The site on this DUF1652 domain-containing protein from Pseudomonas posed a mixed chemical problem. Nonpolar side chains from strand and helix lay close to acidic and basic ones, so a binder had to cover a greasy surface while accommodating the charges around it.

Target sequence: MISHLELRHIIEAAFLPMKCICHISADNSMTVQLLDADTREELTVTGIDASTLCTAHAIANFVAELKEEARARHASASPMCRQA

Starting binder, a 126-residue nanobody: QVQLVESGGGSVQAGGSLRLSCAASGNTSGISSVGWFRQAPGKEREGVAALLTIFDRTYYADSVKGRFTVSLDNAKNTVYLQMNSLKPEDTALYYCAAAKGLSTRRKFKVDYYDYWGQGTQVTVSA

Predicted complex (target, then binder):
């Protein structure tokens, strides 16, 4: 079982080169903040149960979900034909 | 340990409306998703609506889009399903479900959800 400090480091590293700020409370409640290259906030999510992130597979899936949500929010602000 | 209790089911004529409630109790912290499912006699349980609470996003099955609306009352730990323009084919046992994992693609999959209510019957007559 990994510590909260270790989990935070793993998650923050998994988002590189995107900057990620991760906070985990004593009650396992987790907040993740993703920032773009201009230090503009892309996404902040709260109320994540850190205990569900106990395997490499679970962490990878979680990271993919947040990246996709961040991409979706960015896409809703842009014309569809200009999407990368 | 999460307990879910549905209410608000009943009988209504086609074109009518009902609002279902799903009250959550127990250790509700960390719930990422709430889904509404239904099961008609002789059919498999199917996803109808989902709320990914973590992202504040709602999703609907094609058969109910524009007629059903899911919403959340955080103060009451209660999720609602407002069902308008009801049709006889909406007749089913409706279930509320909750998950603590996070998966957008599995939002309508029964095995994604960790906690289930016992269901409330909705009957729509022609």

Numbering runs sequentially along each chain and follows no antibody scheme. Residues belong to the binder unless marked as the target's. All structures and outcomes here were computed, and none was measured in an experiment.

In the starting model, I54 of CDR2 rested on target I48. F55 lay against target V45, L66 and E69 and made a backbone hydrogen bond to target R73. R57 formed a salt bridge with target E69, close to the like charge of target R73. In CDR3, L102 covered target F62 and E65, and T104 hydrogen-bonded to that glutamate. Each mutant was compared with its parent, the best design at that point.

## Mutant 1: position 109

The variant with K to T at position 109 was predicted to bind about as well as the parent. Neither side chain kept steady contact with the target from this CDR3 position, which probably explains why losing the charge mattered little. The edit was not kept.

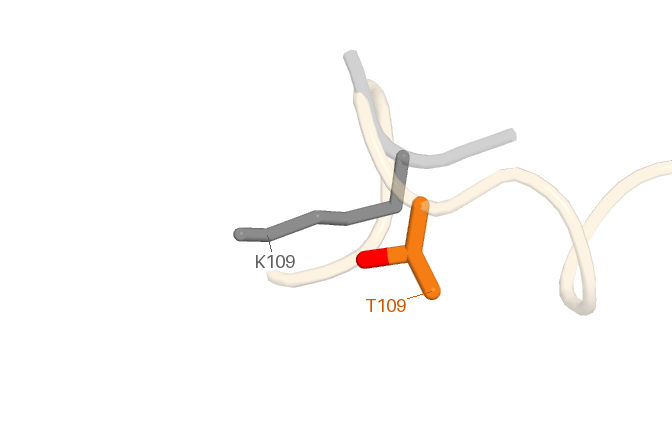
K to T at position 109, with no target residue near enough to draw; close-ups show old side chains in gray, new ones in orange and target residues in blue. Only one of the repeated predictions is pictured each time, with dashes for its possible hydrogen bonds; the text counts only contacts that most of the models share.

## Mutant 2: positions 100 and 102

K to V at position 100 and L to P at position 102 made predicted binding far worse. K100 had grazed target D49 and T52, and L102 had covered target F62 and E65. The mutant could not be placed reliably. Proline may have removed packing and distorted CDR3, but the two effects were not separated.

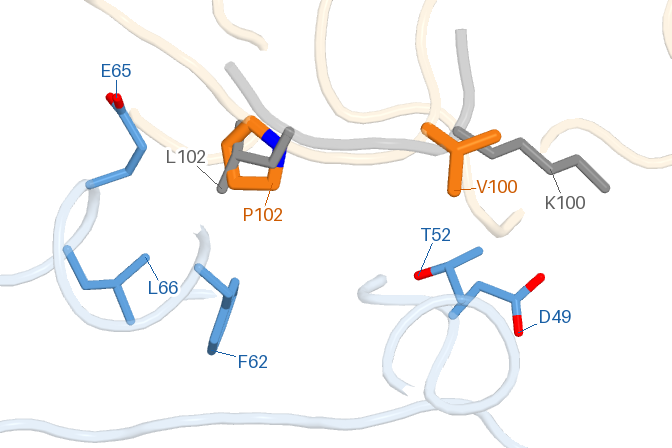
K to V at position 100 and L to P at position 102, with target D49, T52, F62 and E65.

## Mutant 3: position 55

Following F to K at position 55, the modelled complex showed severely impaired binding. The ring had lain against target V45, L66 and E69, and without it no dependable pose emerged. Lysine was presumably a poor match for this largely nonpolar patch, despite the acids nearby.

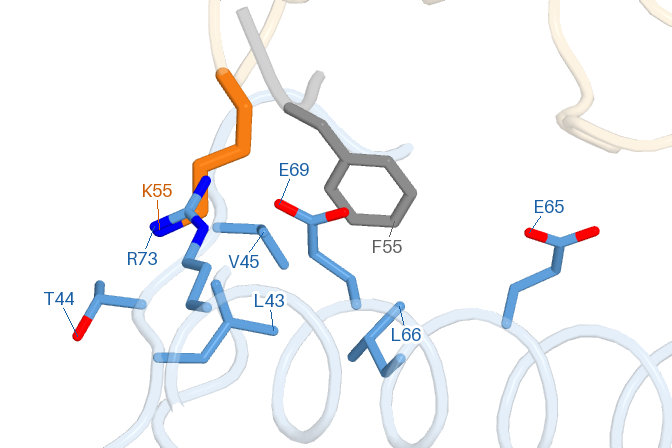
F to K at position 55, overlaid on the parent's pose, with target V45, L66, E69 and R73.

## Mutant 4: positions 30 and 103

Put simply, G to I at position 30 with S to K at position 103 was expected to make the binder stick far less tightly. G30 in CDR1 had brushed target G47 and D49, and S103 had brushed target E65. The mutant's placement was uncertain; either larger side chain may have crowded the interface edge.

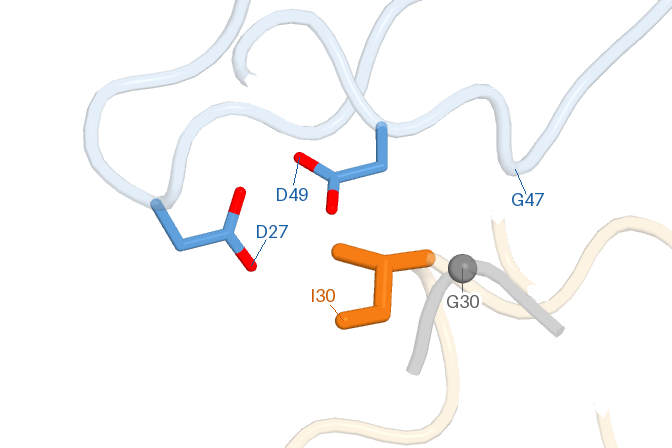
G to I at position 30, with target D27, G47 and D49.

## Mutant 5: positions 56 and 101

D to G at position 56 and G to E at position 101 were evaluated together, and the prediction was favorable. Position 56 still had no steady contact, and E101, like the glycine, only grazed target T52. However, K100 gained a salt bridge with target D49. Either edit may have helped indirectly by adjusting the loops. This mutant became the parent.

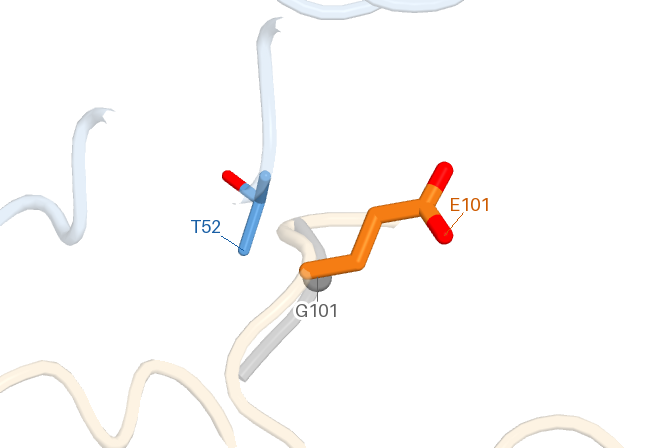
G to E at position 101, with target T52.

## Mutant 6: positions 59 and 102

The variant with Y to G at position 59 and L to N at position 102 was predicted to bind much more weakly than the parent. It had no reliable pose. Y59 had lacked steady contact, whereas L102 had rested on target F62 and E65. A polar amide probably suited that aromatic surface poorly, though glycine may also have loosened CDR2.

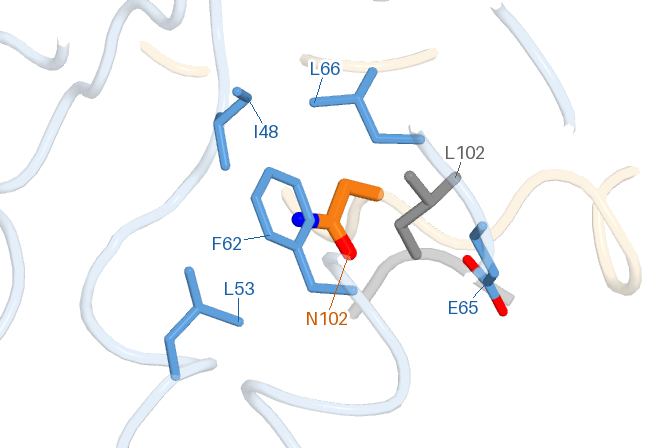
L to N at position 102, with target I48, F62, E65 and L66.

## Mutant 7: positions 56 and 100

G to R at position 56 and K to E at position 100 made computed binding far worse. G56 had no steady partner, but K100 had paired with target D49. The mutant's orientation was unresolved, so repulsion between E100 and that aspartate was only an inference, and arginine may have contributed.

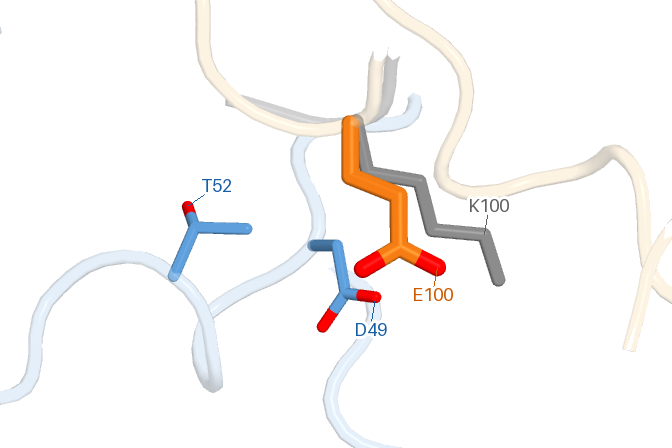
K to E at position 100, overlaid on the parent's pose, with target D49 and T52.

## Mutant 8: positions 57 and 103

Following R to W at position 57 and S to H at position 103, predicted binding was greatly impaired. R57 had lain along target E69 in a salt bridge, and S103 had skimmed target E65. No convincing complex formed in the model. Tryptophan could not replace the ion pair, a plausible cause alongside histidine's added bulk.

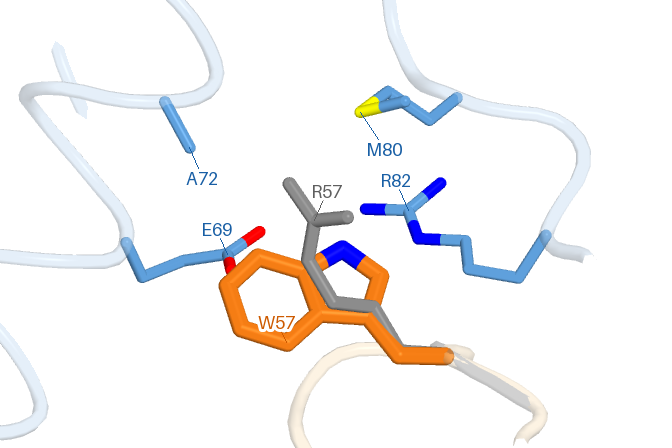
R to W at position 57, overlaid on the parent's pose, with target E69, A72, M80 and R82.

## Mutant 9: position 59

Y to A at position 59 was expected to make the binder stick less tightly. Neither residue touched the target steadily, but R57 lost its packing against target E69. The tyrosine may therefore have supported the interface from behind by positioning the arginine.

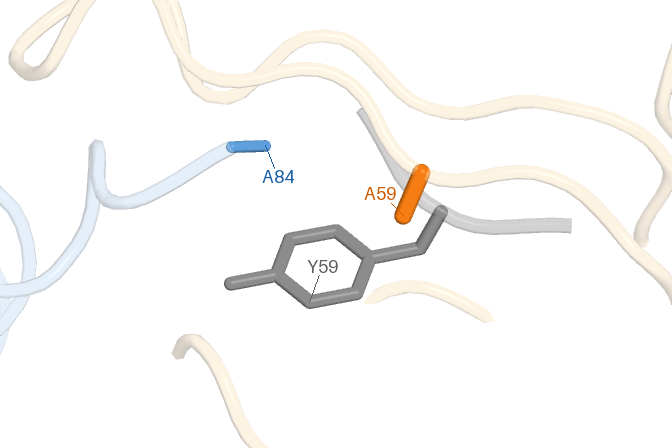
Y to A at position 59, with target A84.

## Mutant 10: position 57

R to S at position 57 was evaluated alone, and the prediction was strongly unfavorable. The binder no longer docked with confidence. Serine had neither the reach nor the charge to engage target E69 as arginine had, suggesting that this pairing was a main anchor.

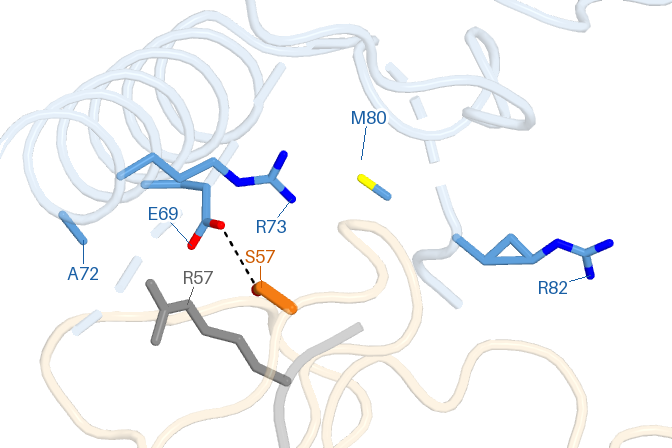
R to S at position 57, with target E69, A72 and R73.

## Mutant 11: positions 56 and 100

The variant with G to Q at position 56 and K to N at position 100 showed much weaker modelled binding than the parent. Neither new residue held a steady contact, so the salt bridge to target D49 was gone. The pose shifted, and I54 left target V45. The lost charge was a likely cause, although it was not isolated.

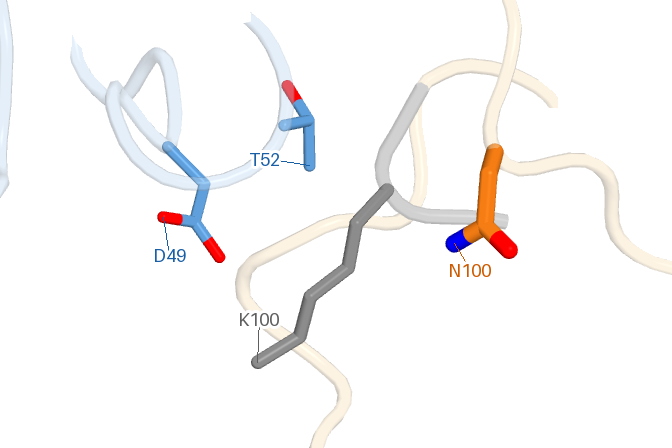
K to N at position 100, with target D49 and T52.

## Mutant 12: positions 55 and 58

F to L at position 55 and T to I at position 58 made predicted binding far worse. F55 had spanned target V45, E65, L66 and E69, while T58 had no steady partner. No trustworthy pose remained. Leucine may have been too small to replace the flat ring, or isoleucine may have disturbed CDR2.

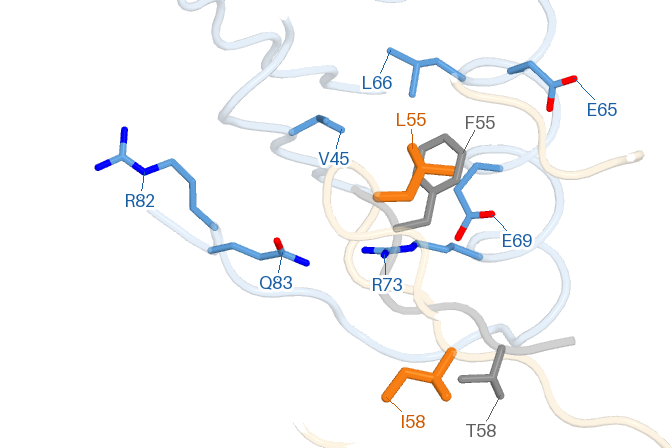
F to L at position 55 and T to I at position 58, with target V45, E65, L66, E69 and R73.

## Mutant 13: positions 53 and 100

Following T to L at position 53 and K to R at position 100, the complex showed improved computed binding. R100 kept the salt bridge with target D49. L53, like the threonine, made no steady contact, but neighbouring I54 gained packing against target G47. Arginine's broader charged group or a subtle CDR2 adjustment could have been responsible. Both edits were carried forward.

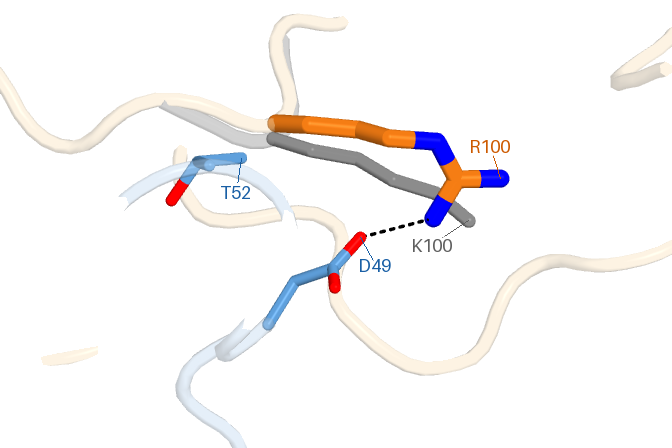
K to R at position 100, with target D49 and T52.

## Mutant 14: position 52

Put simply, L to N at position 52 was predicted to make the binder stick more tightly. Neither residue contacted the target steadily, and I54 lost its packing against target G47, so the contacts did not explain the gain. This mutant became the parent.

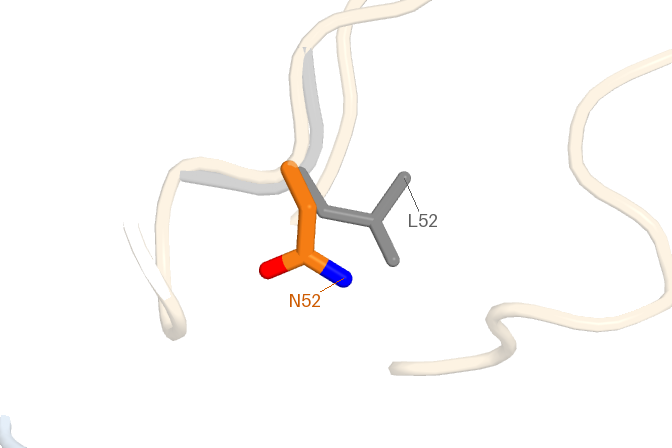
L to N at position 52, with no target residue near enough to draw.

## Mutant 15: position 55

F to Y at position 55 was evaluated, and the computed verdict was strongly unfavorable. One added hydroxyl left the binder without a reliable placement. The space phenylalanine had occupied beside target V45 and L66 presumably lacked either the room or a hydrogen-bond partner for it.

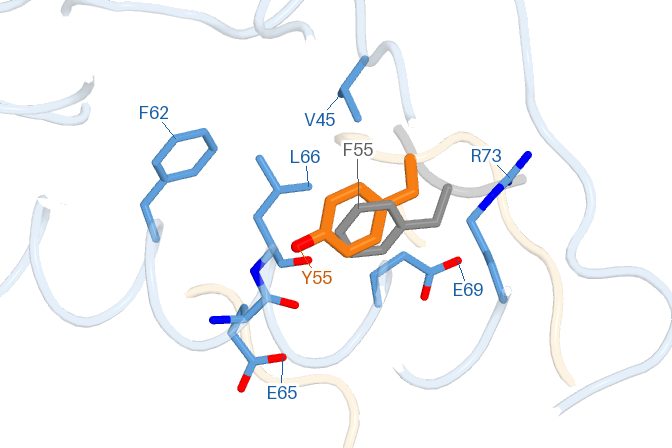
F to Y at position 55, with target V45, F62, E65, L66 and E69.

## Mutant 16: positions 30 and 54

The variant with G to N at position 30 and I to W at position 54 was expected to bind much more weakly than the parent. N30 settled against target D49, and W54 reached target F62 and L66 as well as V45 and I48. F55 gained target L43, while R100 added a hydrogen bond to target S51 and packing against target T52.

However, F55 lost target E65 and its backbone hydrogen bond to target R73, and L102 lost target F62. Tryptophan may have displaced its neighbours from contacts worth more than the new ones.

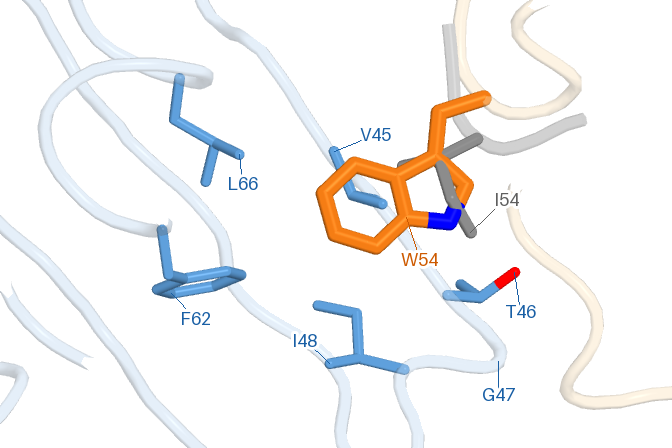
I to W at position 54, with target V45, I48, F62 and L66.

## Mutant 17: positions 57 and 104

R to L at position 57 and T to A at position 104 made modelled binding far worse. The pose became uncertain. Leucine could not form the salt bridge to target E69, and alanine had no hydroxyl to offer target E65. Either loss could have mattered, though the earlier serine mutant had already shown position 57 to be sensitive.

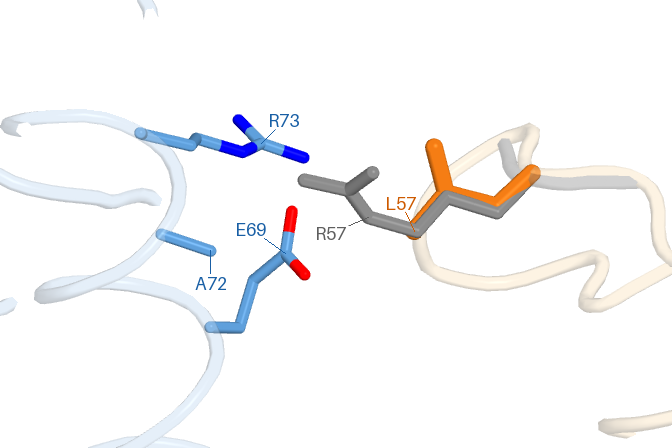
R to L at position 57, overlaid on the parent's pose, with target E69, A72 and R73.

## Mutant 18: positions 29 and 100

Following S to R at position 29 and R to E at position 100, predicted binding was severely impaired. Position 29, previously without steady contact, gained a salt bridge to target D27. At position 100, the bridge to target D49 gave way to two negative charges close together, a cost that apparently outweighed the new pair.

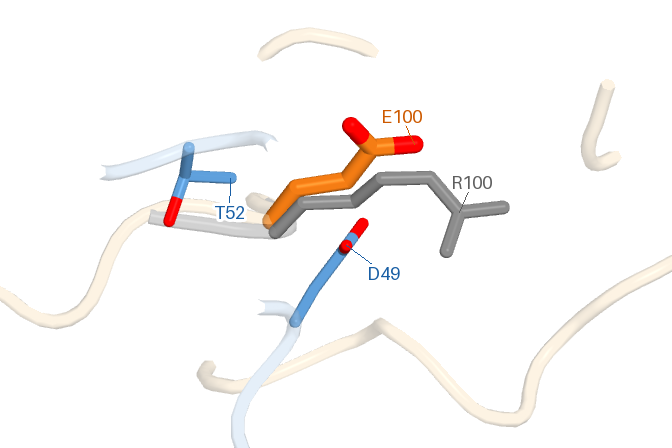
R to E at position 100, with target D49 and T52.

## Mutant 19: positions 102 and 103

L to Y at position 102 with S to I at position 103 was expected to make the binder stick far less tightly. L102 had fitted against target F62 and E65, with S103 just reaching the latter. The mutant could not be positioned with confidence, perhaps because the larger side chains overfilled the space beside the helix.

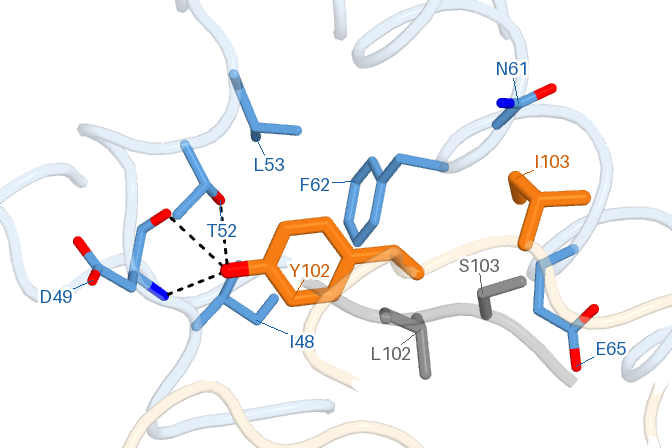
L to Y at position 102 and S to I at position 103, with target I48, N61, F62 and E65.

## The resulting design

Mutant 14 was the best overall, with far better predicted binding than the start. It carried L to N at position 52, T to L at position 53, D to G at position 56, K to R at position 100 and G to E at position 101.

Final sequence: QVQLVESGGGSVQAGGSLRLSCAASGNTSGISSVGWFRQAPGKEREGVAALNLIFGRTYYADSVKGRFTVSLDNAKNTVYLQMNSLKPEDTALYYCAAARELSTRRKFKVDYYDYWGQGTQVTVSA

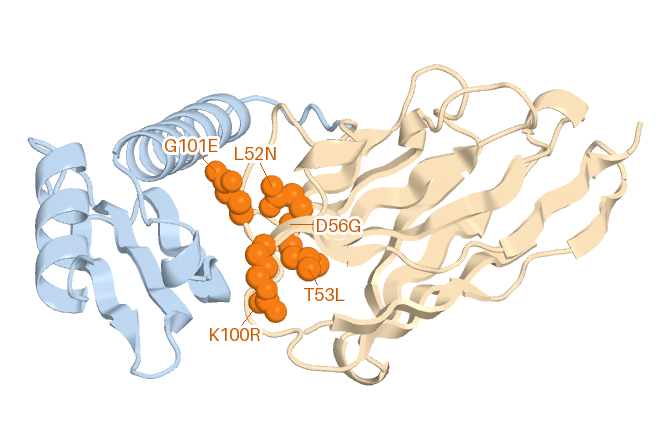
The whole final complex, with the target pale blue, the binder pale orange and side chains that differ from the start as orange spheres.

## What the predictions favored

The predictions favored a closely fitted nonpolar centre: I54 on target V45 and I48, F55 on target V45 and L66, and L102 on target F62. Around it, they favored partners for the target's acids: arginine at 57 for E69, arginine or lysine at 100 for D49, and a hydrogen-bonding threonine at 104 for E65. E101 rested on target T52, while N52 and Y59 appeared to help without steady contact.

The clearest things to avoid, shown by single edits, were a charge or hydroxyl on side chain 55, a short neutral residue at 57, and trimming Y59. Paired edits also argued, less directly, against neutral or acidic residues at 100, replacing L102, and added bulk at 30, 54 or 103. New contacts did not rescue predicted binding when established ones were lost.